# Lecture Notes: Mutating a Nanobody against an mRNA Interferase

The target is an mRNA interferase from Actinomycetota.

Target sequence: MNPGTIWYAKPDPTVGREQTGRRPVLVVSSSDFARNIPDLVVAVPLTSRDRGLRHHISVVGDDTNLESETWALCEQVRAISRSRLDRMVGTVDRATLEAVRGVIATFLDL

Starting nanobody, with both chains numbered sequentially from their first residue: EVQLVESGGGLVQAGGSLRLSCVASGITISNYVMAWYRQPPGNERDWVATIVHDFTFYADSVKGRFTVSRDNAKNTLYLQMNSLEPEDTATYYCWDNRARIWGQGTLVTVSS

Predicted complex (target, then binder):
Amino acid sequence: MNPGTIWYAKPDPTVGREQTGRRPVLVVSSSDFARNIPDLVVAVPLTSRDRGLRHHISVVGDDTNLESETWALCEQVRAISRSRLDRMVGTVDRATLEAVRGVIATFLDL
Amino acid sequence: EVQLVESGGGLVQAGGSLRLSCVASGITISNYVMAWYRQPPGNERDWVATIVHDFTFYADSVKGRFTVSRDNAKNTLYLQMNSLEPEDTATYYCWDNRARIWGQGTLVTVSS
């Protein structure tokens, strides 16, 4: 999985009150991560709801193919199984990817 | 009409400094994602710096030398470029992710 790609992800069957629908996620893990740990990605959930929070980053790009304005929930970054990635939807531009990665890094004092 | 207009480019000696400006019109810039890119002669457009709210992030090649900032009252994005090197020669573009537009670019030429 290449960084900056947007996928619909299947619900995690091991999570308690599982949501039944697919959710868009933005892959933020590096190409090196993908080569060395091919069964996982690190991704950020996307939402169409703007809550006005500074760490919710507007997701744009030439080829996002998202139907509405969308935000990356950086505080909800997580590792997910690659097998949950159902369908690639689009991509974000470099500036947006670096913004999302940078905000996550700030959460880790990096 | 929404426009981004870059200015401040020019010819400068290696080791010199320039400050680029990007004035927005027809849109109020905000604390959302804005960025600087550059296109060296004969090459593709490369990412330089991103600002989102009060966070700033830089490409490795410019880290420590360039500073991106934003003045919302003047509706202007800035790029302060210090310790310029010949490989910084490029047309510099600002970009705004909410409006999803580019400026016309401003040429920076760094001579050795």
């Amino acid at each position: 999985m290449n960084p900056g790609t947007i996928w619909y992800a299947k619900p995690d069957p091991t999570v308690g009150r599982e949501q039944t629908g697919r959710r868009p996620v933005l892959v933020v893990s590096s190409s090196d991560f993908a080569r060395n740990i091919p069964d996982l990605v690190v991704a950020v959930p996307l939402t169409s709801r703007d809550r006005g929070l500074r760490h919710h980053i507007s997701v744009v790009g030439d080829d996002t193919n998202l139907e509405s304005e969308t935000w990356a929930l950086c505080e909800q970054v997580r590792a997910i199984s690659r097998s949950r990635l159902d369908r690639m939807v689009g991509t974000v531009d470099r500036a947006t990817l670096e913004a999302v990665r940078g905000v996550i890094a700030t959460f880790l004092d990096l | 009409e929404v426009q981004l207009v870059e200015s401040g480019g020019g010819l400068v000696q290696a080791g010199g400094s320039l400050r680029l400006s990007c004035v927005a019109s027809g849109i109020t810039i905000s604390n959302y994602v804005m960025a600087w890119y550059r296109q060296p002669p004969g090459n593709e457009r490369d990412w330089v710096a991103t600002i989102v709210h009060d966070f700033t992030f830089y490409a490795d090649s410019v880290k420590g030398r360039f500073t991106v900032s934003r003045d919302n009252a003047k509706n202007t994005l800035y790029l302060q470029m210090n310790s310029l090197e010949p490989e910084d020669t490029a047309t510099y573009y600002c970009w705004d992710n909410r409006a999803r537009i580019w400026g016309q670019g401003t040429l920076v030429t760094v001579s050795s």

Every structure and every ranking below is computed; no binding has been measured.

## Step 1: V52N

The first mutation replaces Val52, in CDR2 of the binder, with asparagine. The variant ranks far lower than the parent, so Val52 stays. In the parent, Val52 rests against the target's Ile57, a strand residue. With Asn52 the model gives no reliable placement, so no new contacts can be read. A likely reason is polarity: an amide is a poor partner for isoleucine's hydrocarbon side chain.

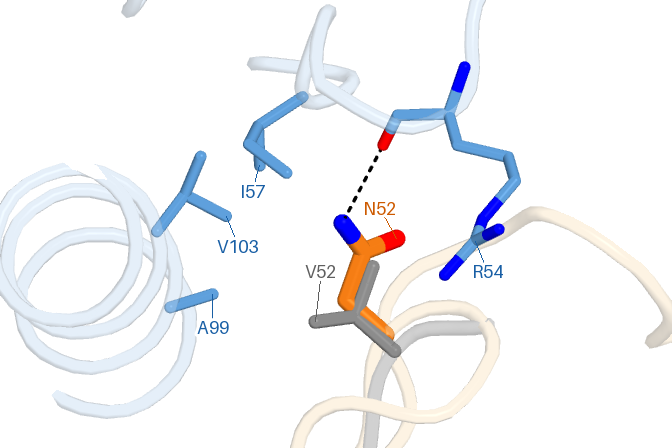
Close-up of V52N, with the old side chain in gray, the new one in orange and the target's Arg54, Ile57, Ala99 and Val103 in blue. Dashes in these pictures mark polar contacts in a single prediction; the text follows the consensus of the predictions, so the two can differ.

## Step 2: V52I and F55Y

Two CDR2 mutations come together here: Val52 becomes isoleucine and Phe55 becomes tyrosine. The double variant is expected to be a far weaker binder, and the parent is kept. Val52 touches the target's Ile57, while Phe55 lies against Arg54, Val103 and Thr106. The variant's pose is too uncertain to show what replaces these contacts. Both mutations are conservative, so the size of the drop is unexplained, and it cannot be assigned to either one.

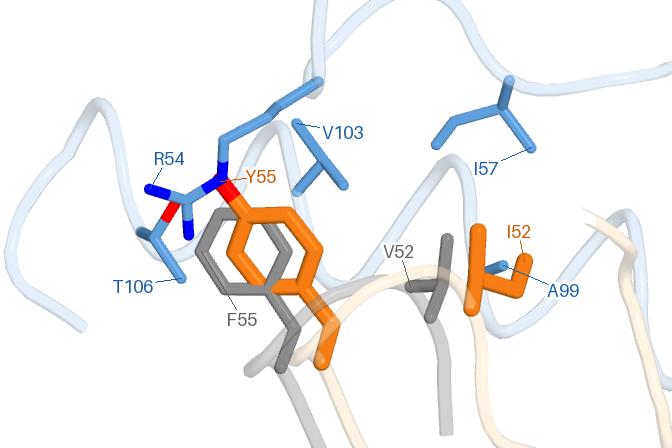
Close-up of V52I and F55Y, with the target's Arg54, Ile57, Ala99, Val103 and Thr106.

## Step 3: F55E

Phe55 is now mutated alone, to glutamate. The variant scores below the parent, which again carries forward. Phe55's contacts with the target's Arg54, Val103 and Thr106 disappear, and Glu55 forms no lasting ones of its own, not even with the positively charged Arg54. In CDR3, Asn97 also loses its contact with the target's Val60. The probable cause is the exchange of a large aromatic ring for a charged group beside the nonpolar Val103.

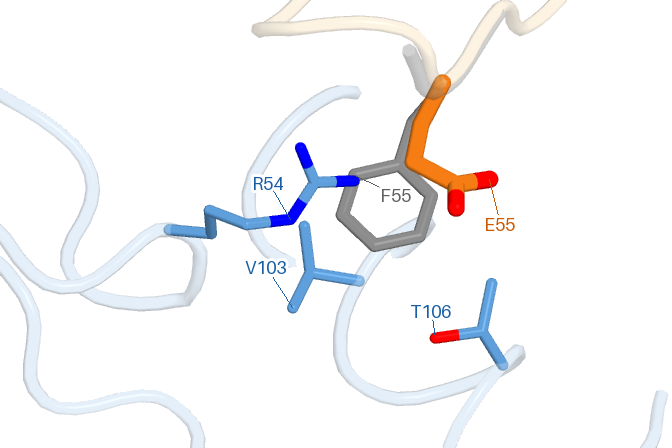
Close-up of F55E, with the target's Arg54, Val103 and Thr106.

## Step 4: W95N and N97Y

This step changes two CDR3 residues, Trp95 to asparagine and Asn97 to tyrosine. Predicted affinity falls sharply, and neither mutation is kept. In the parent, Trp95 covers the target's Asp93 and Ala95, while Asn97 hydrogen-bonds to the backbone of Ser58 and touches Val60. The model cannot place the variant dependably. One plausible reading is that the pair removes a broad aromatic surface and a small hydrogen-bonding side chain at once, but their separate costs remain unknown.

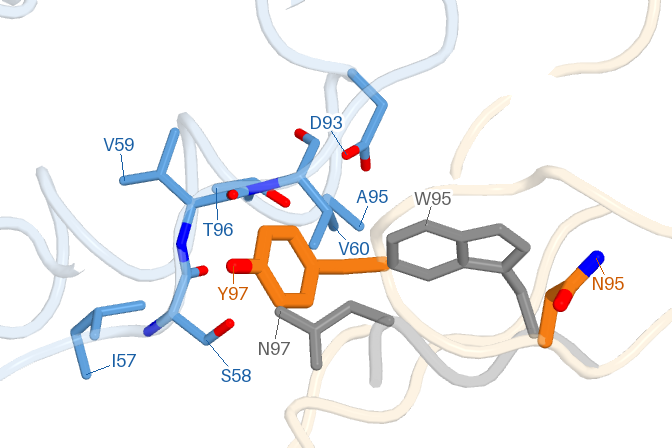
Close-up of W95N and N97Y, with the variant laid onto the parent's pose and the target's Ile57, Ser58, Val59, Val60, Asp93, Ala95 and Thr96 shown.

## Step 5: V33I

Val33, in CDR1, becomes isoleucine. The variant ranks far below the parent, so valine remains. Val33 sits against two small helix residues of the target, Ala95 and Ala99. Isoleucine is only slightly larger and just as nonpolar, yet the model no longer finds a trustworthy pose. The parent's contacts do not explain so large a loss from so mild a change.

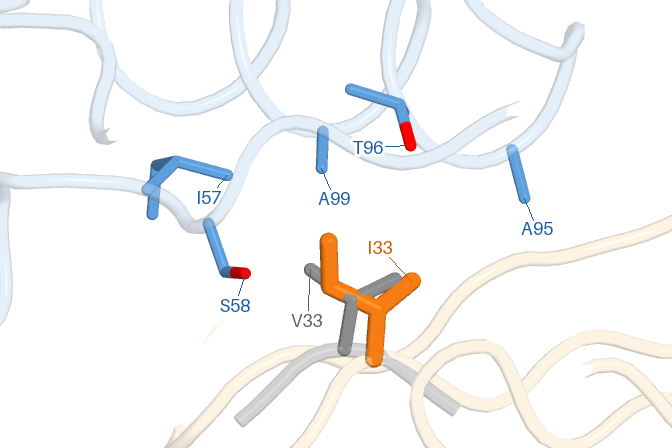
Close-up of V33I, with the target's Ile57, Ser58, Ala95, Thr96 and Ala99.

## Step 6: R100T

Arg100, in CDR3, is replaced by threonine. The variant is expected to be a far stronger binder and becomes the new parent. Arg100 makes only fleeting contact with the target's Val60 and Gly61. Thr100 instead settles against Asp62, and nearby Asn97 gains a hydrogen bond to the side chain of Ser58, in addition to the one it makes to that residue's backbone. Perhaps the shorter, uncharged side chain suits this edge better than a long arginine with little to hold, though the new contacts look modest for so large a gain.

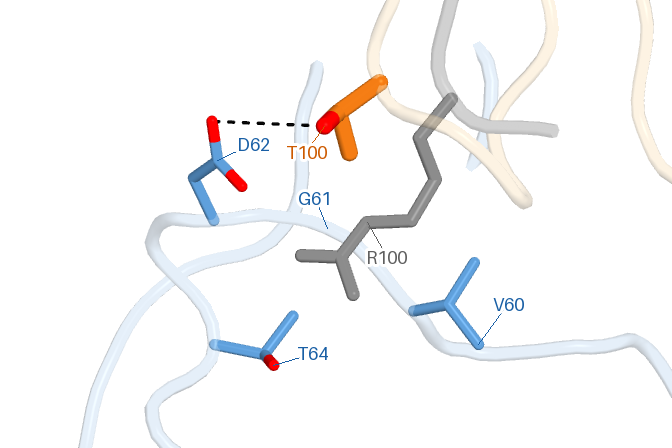
Close-up of R100T, with the target's Val60, Gly61, Asp62 and Thr64.

## Step 7: F57M and N97P

Phe57 in CDR2 becomes methionine while Asn97 in CDR3 becomes proline. The pair ranks far lower, and the parent holds. Phe57 spans the target's Ala99, Gly102 and Val103; Met57 touches Glu98 and Gly102 instead. Pro97 keeps the contact with Val60 but loses both hydrogen bonds to Ser58, as expected of a side chain with no hydrogen-bonding group. Contacts from Tyr37 to Asp93, Phe55 to Arg54 and Thr100 to Asp62 also vanish. Small gains at Val52 and His53 do not compensate, and the two mutations cannot be judged separately.

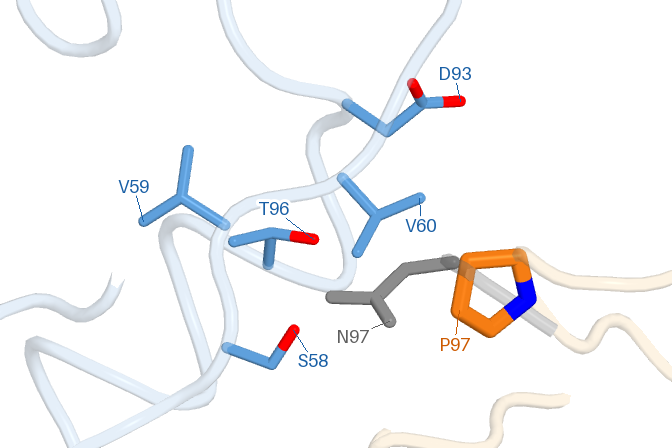
Close-up of N97P, with the target's Ser58, Val59, Val60, Asp93 and Thr96.

## Step 8: F57N

Phe57 is mutated again, this time alone and to asparagine. The variant scores above the parent and replaces it. The aromatic contacts with the target's Ala99 and Val103 go, but Asn57 still touches Gly102, now meets Glu98, and hydrogen-bonds to both the backbone and the side chain of that glutamate. The gain probably reflects a polar side chain meeting a polar neighbor. It comes despite three losses: Phe55 from Arg54, Asn97 from Ser58's side chain, and Thr100 from Asp62.

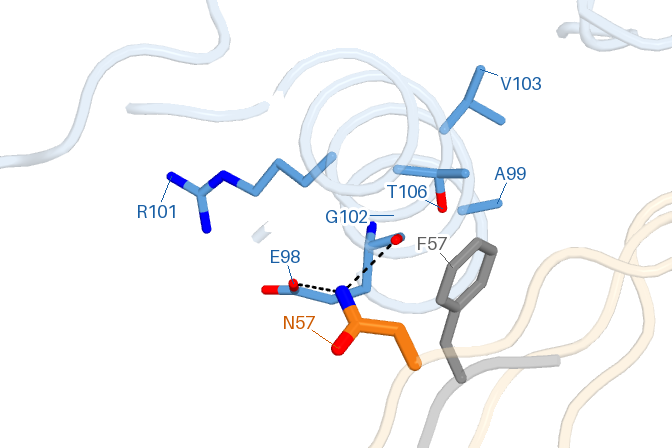
Close-up of F57N, with the target's Glu98, Ala99, Arg101, Gly102, Val103 and Thr106.

## Step 9: T50K and D54P

Two more CDR2 mutations arrive together, Thr50 to lysine and Asp54 to proline. They are expected to reduce affinity greatly, and the parent is retained. Thr50 hydrogen-bonds to the backbone of the target's Ala95 and lies on Ala99; Asp54 forms a salt bridge with Arg54. The variant has no pose firm enough to interpret. Proline cannot supply the negative charge that pairs with Arg54, which may be part of the cost, but lysine's share is not isolated.

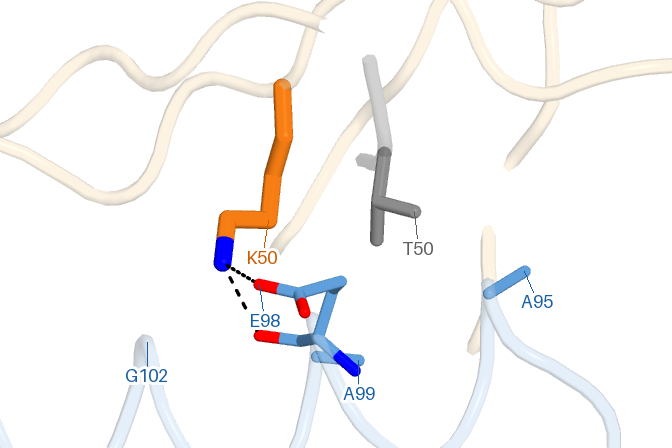
Close-up of T50K, with the target's Ala95, Glu98, Ala99 and Gly102.

## Step 10: V33I

The valine-to-isoleucine mutation at position 33 returns, now in a parent carrying Thr100 and Asn57. This time the variant ranks about level with the parent, which is kept. Ile33 stays on the target's Ala99, leaves Ala95, and adds Ile57 and Thr96. Against that, Tyr32 loses Ser58, and Asn97 loses its hydrogen bond to Ser58's backbone. These gains and losses may roughly cancel. The contrast with step 5 shows that the same mutation can fare differently in a different parent.

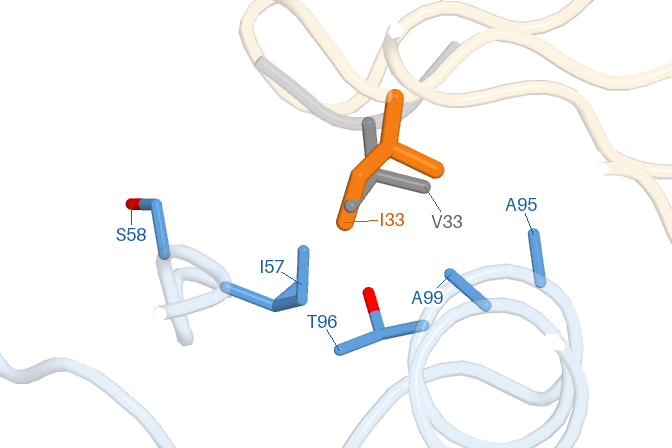
Close-up of V33I in the newer parent, with the target's Ile57, Ser58, Ala95, Thr96 and Ala99.

## Step 11: R98V

Arg98, in CDR3, becomes valine. The variant is expected to be a weaker binder, so arginine stays. Before and after, residue 98 makes only marginal contact with the target's Val60. The one clear change is elsewhere, where Tyr32 in CDR1 loses its contact with Ser58. The local contacts therefore give little explanation for the lower rank.

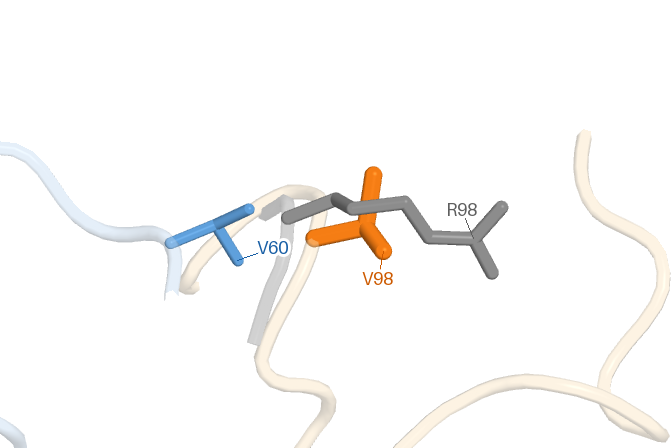
Close-up of R98V, with the target's Val60.

## Step 12: D54S and T100L

Asp54 in CDR2 changes to serine and Thr100 in CDR3 to leucine. Together they score below the parent, and neither carries forward. Asp54's salt bridge with the target's Arg54 is lost, leaving Ser54 with only a slight touch. Leu100 grazes Asp62, where Thr100 had no lasting contact in this parent. Tyr32 also parts from Ser58. Losing the negative charge opposite Arg54 is the likeliest cost, although the leucine may contribute.

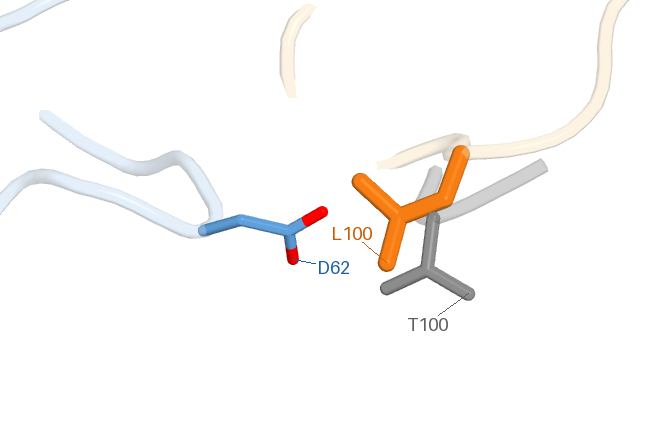
Close-up of T100L, with the target's Asp62.

## Step 13: Y32S and H53M

Here Tyr32 in CDR1 becomes serine and His53 in CDR2 becomes methionine. The double variant ranks lower, and the parent remains. Tyr32 rests on the target's Ser58, whereas Ser32 has no stable contact. Met53 still lies against Arg54, as His53 did, and Val52 gains a contact with Ala99. The loss of tyrosine's larger surface may matter most, but the pairing leaves this unproven.

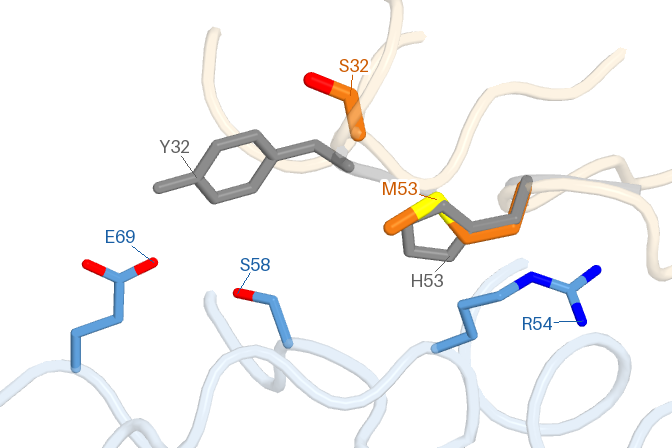
Close-up of Y32S and H53M, with the target's Arg54, Ser58 and Glu69.

## Step 14: T50S and D54E

Thr50 becomes serine and Asp54 becomes glutamate, both in CDR2. The pair is expected to enhance affinity, and this variant becomes the parent. Ser50 preserves the hydrogen bond to the backbone of the target's Ala95 and the contact with Ala99. Glu54 preserves the salt bridge with Arg54, and Phe55 gains Phe107. Both mutations keep the chemistry already in place, which fits a design that holds its contacts, but the source of the improvement cannot be divided between them.

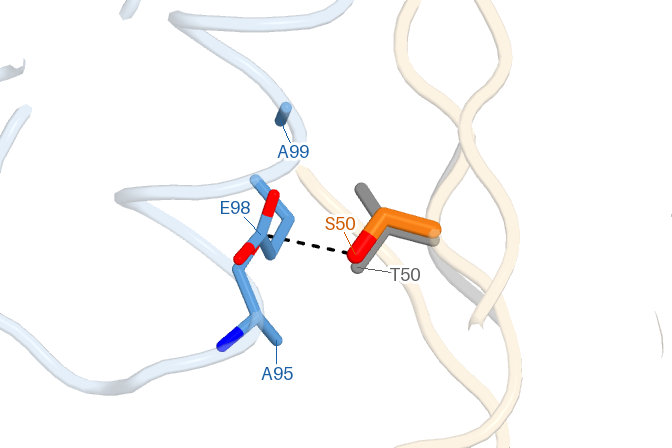
Close-up of T50S, with the target's Ala95, Glu98 and Ala99.

## Step 15: H53W and F55V

His53 becomes tryptophan and Phe55 becomes valine. The variant scores below the parent and is set aside. Trp53 keeps the contact with the target's Arg54 and adds a hydrogen bond to its backbone. Val55 still reaches Val103 and Thr106 and meets Gly102, but loses Phe107. Valine's smaller, non-aromatic side chain may be the weakness, though tryptophan's effect is not separated.

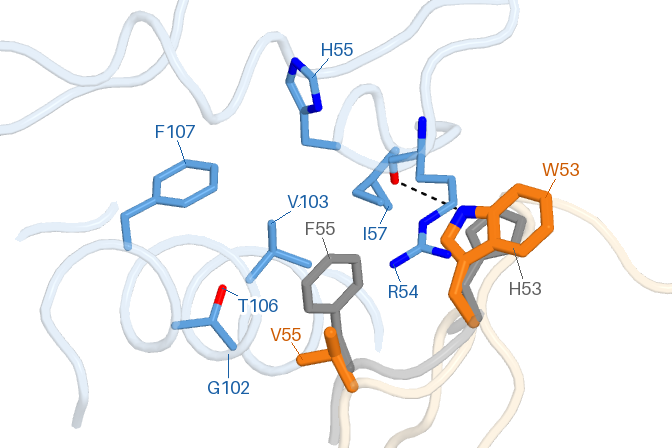
Close-up of H53W and F55V, with the target's Arg54, His55, Ile57, Gly102, Val103, Thr106 and Phe107.

## Step 16: H53D

His53 is mutated alone, to aspartate. The variant ranks far lower, and histidine stays. Asp53 keeps touching the target's Arg54 and even gains a salt bridge with it, while Phe55 loses Phe107. Glu54 already pairs with that arginine, so a second acid next door may add more repulsion than attraction.

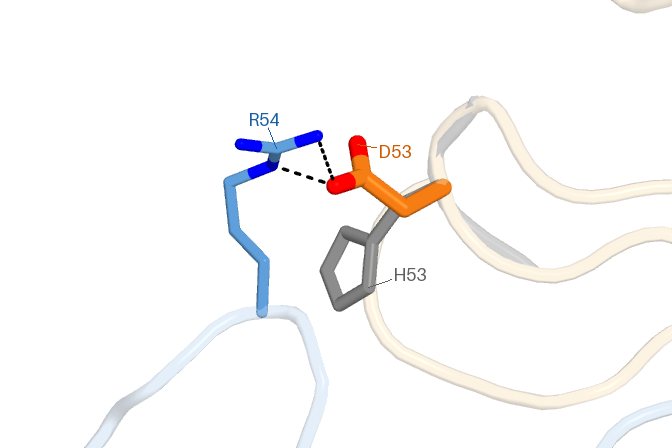
Close-up of H53D, with the target's Arg54.

## The overall best design

The best design is the variant from step 14, which carries T50S, D54E, F57N and R100T. It ranks far above the starting nanobody, and its predicted interface is confident.

Best sequence: EVQLVESGGGLVQAGGSLRLSCVASGITISNYVMAWYRQPPGNERDWVASIVHEFTNYADSVKGRFTVSRDNAKNTLYLQMNSLEPEDTATYYCWDNRATIWGQGTLVTVSS

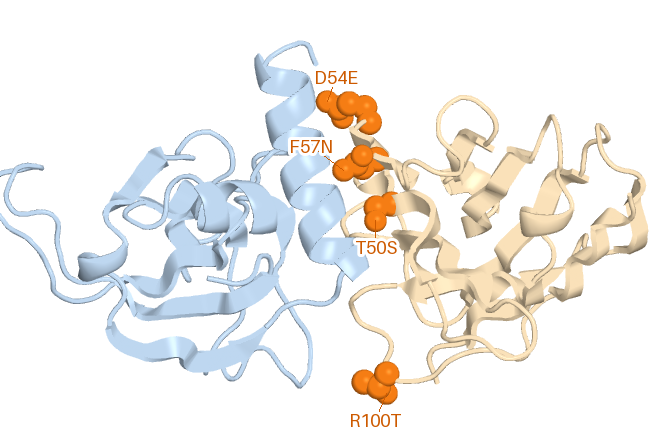
The whole complex, with the target in pale blue, the binder in pale orange and the side chains that differ from the start as orange spheres.

## What this target wants from a binder

The predictions favor an acid at position 54 to pair with the target's Arg54, but not a second one at 53. They favor an aromatic phenylalanine at 55, near Val103, Thr106 and Phe107; glutamate alone fares worse there, and tyrosine and valine failed only in company. At 57, asparagine suits Glu98 better than phenylalanine does.

Position 50 appears to want a small hydroxyl side chain facing Ala95 and Ala99. Position 52 favors a nonpolar valine against Ile57, while 33 accepts valine more dependably than isoleucine. Trp95 and Asn97 look worth keeping, though they were changed only in pairs. Tyr37 and Trp47 also contact the helix around Ala95, but were never tested.

At the CDR3 edge, threonine is favored over arginine at 100, while arginine is favored over valine at 98, for reasons the contacts leave open. Above all, the predictions advise against putting charge on the nonpolar patch, or giving up the acid that answers Arg54.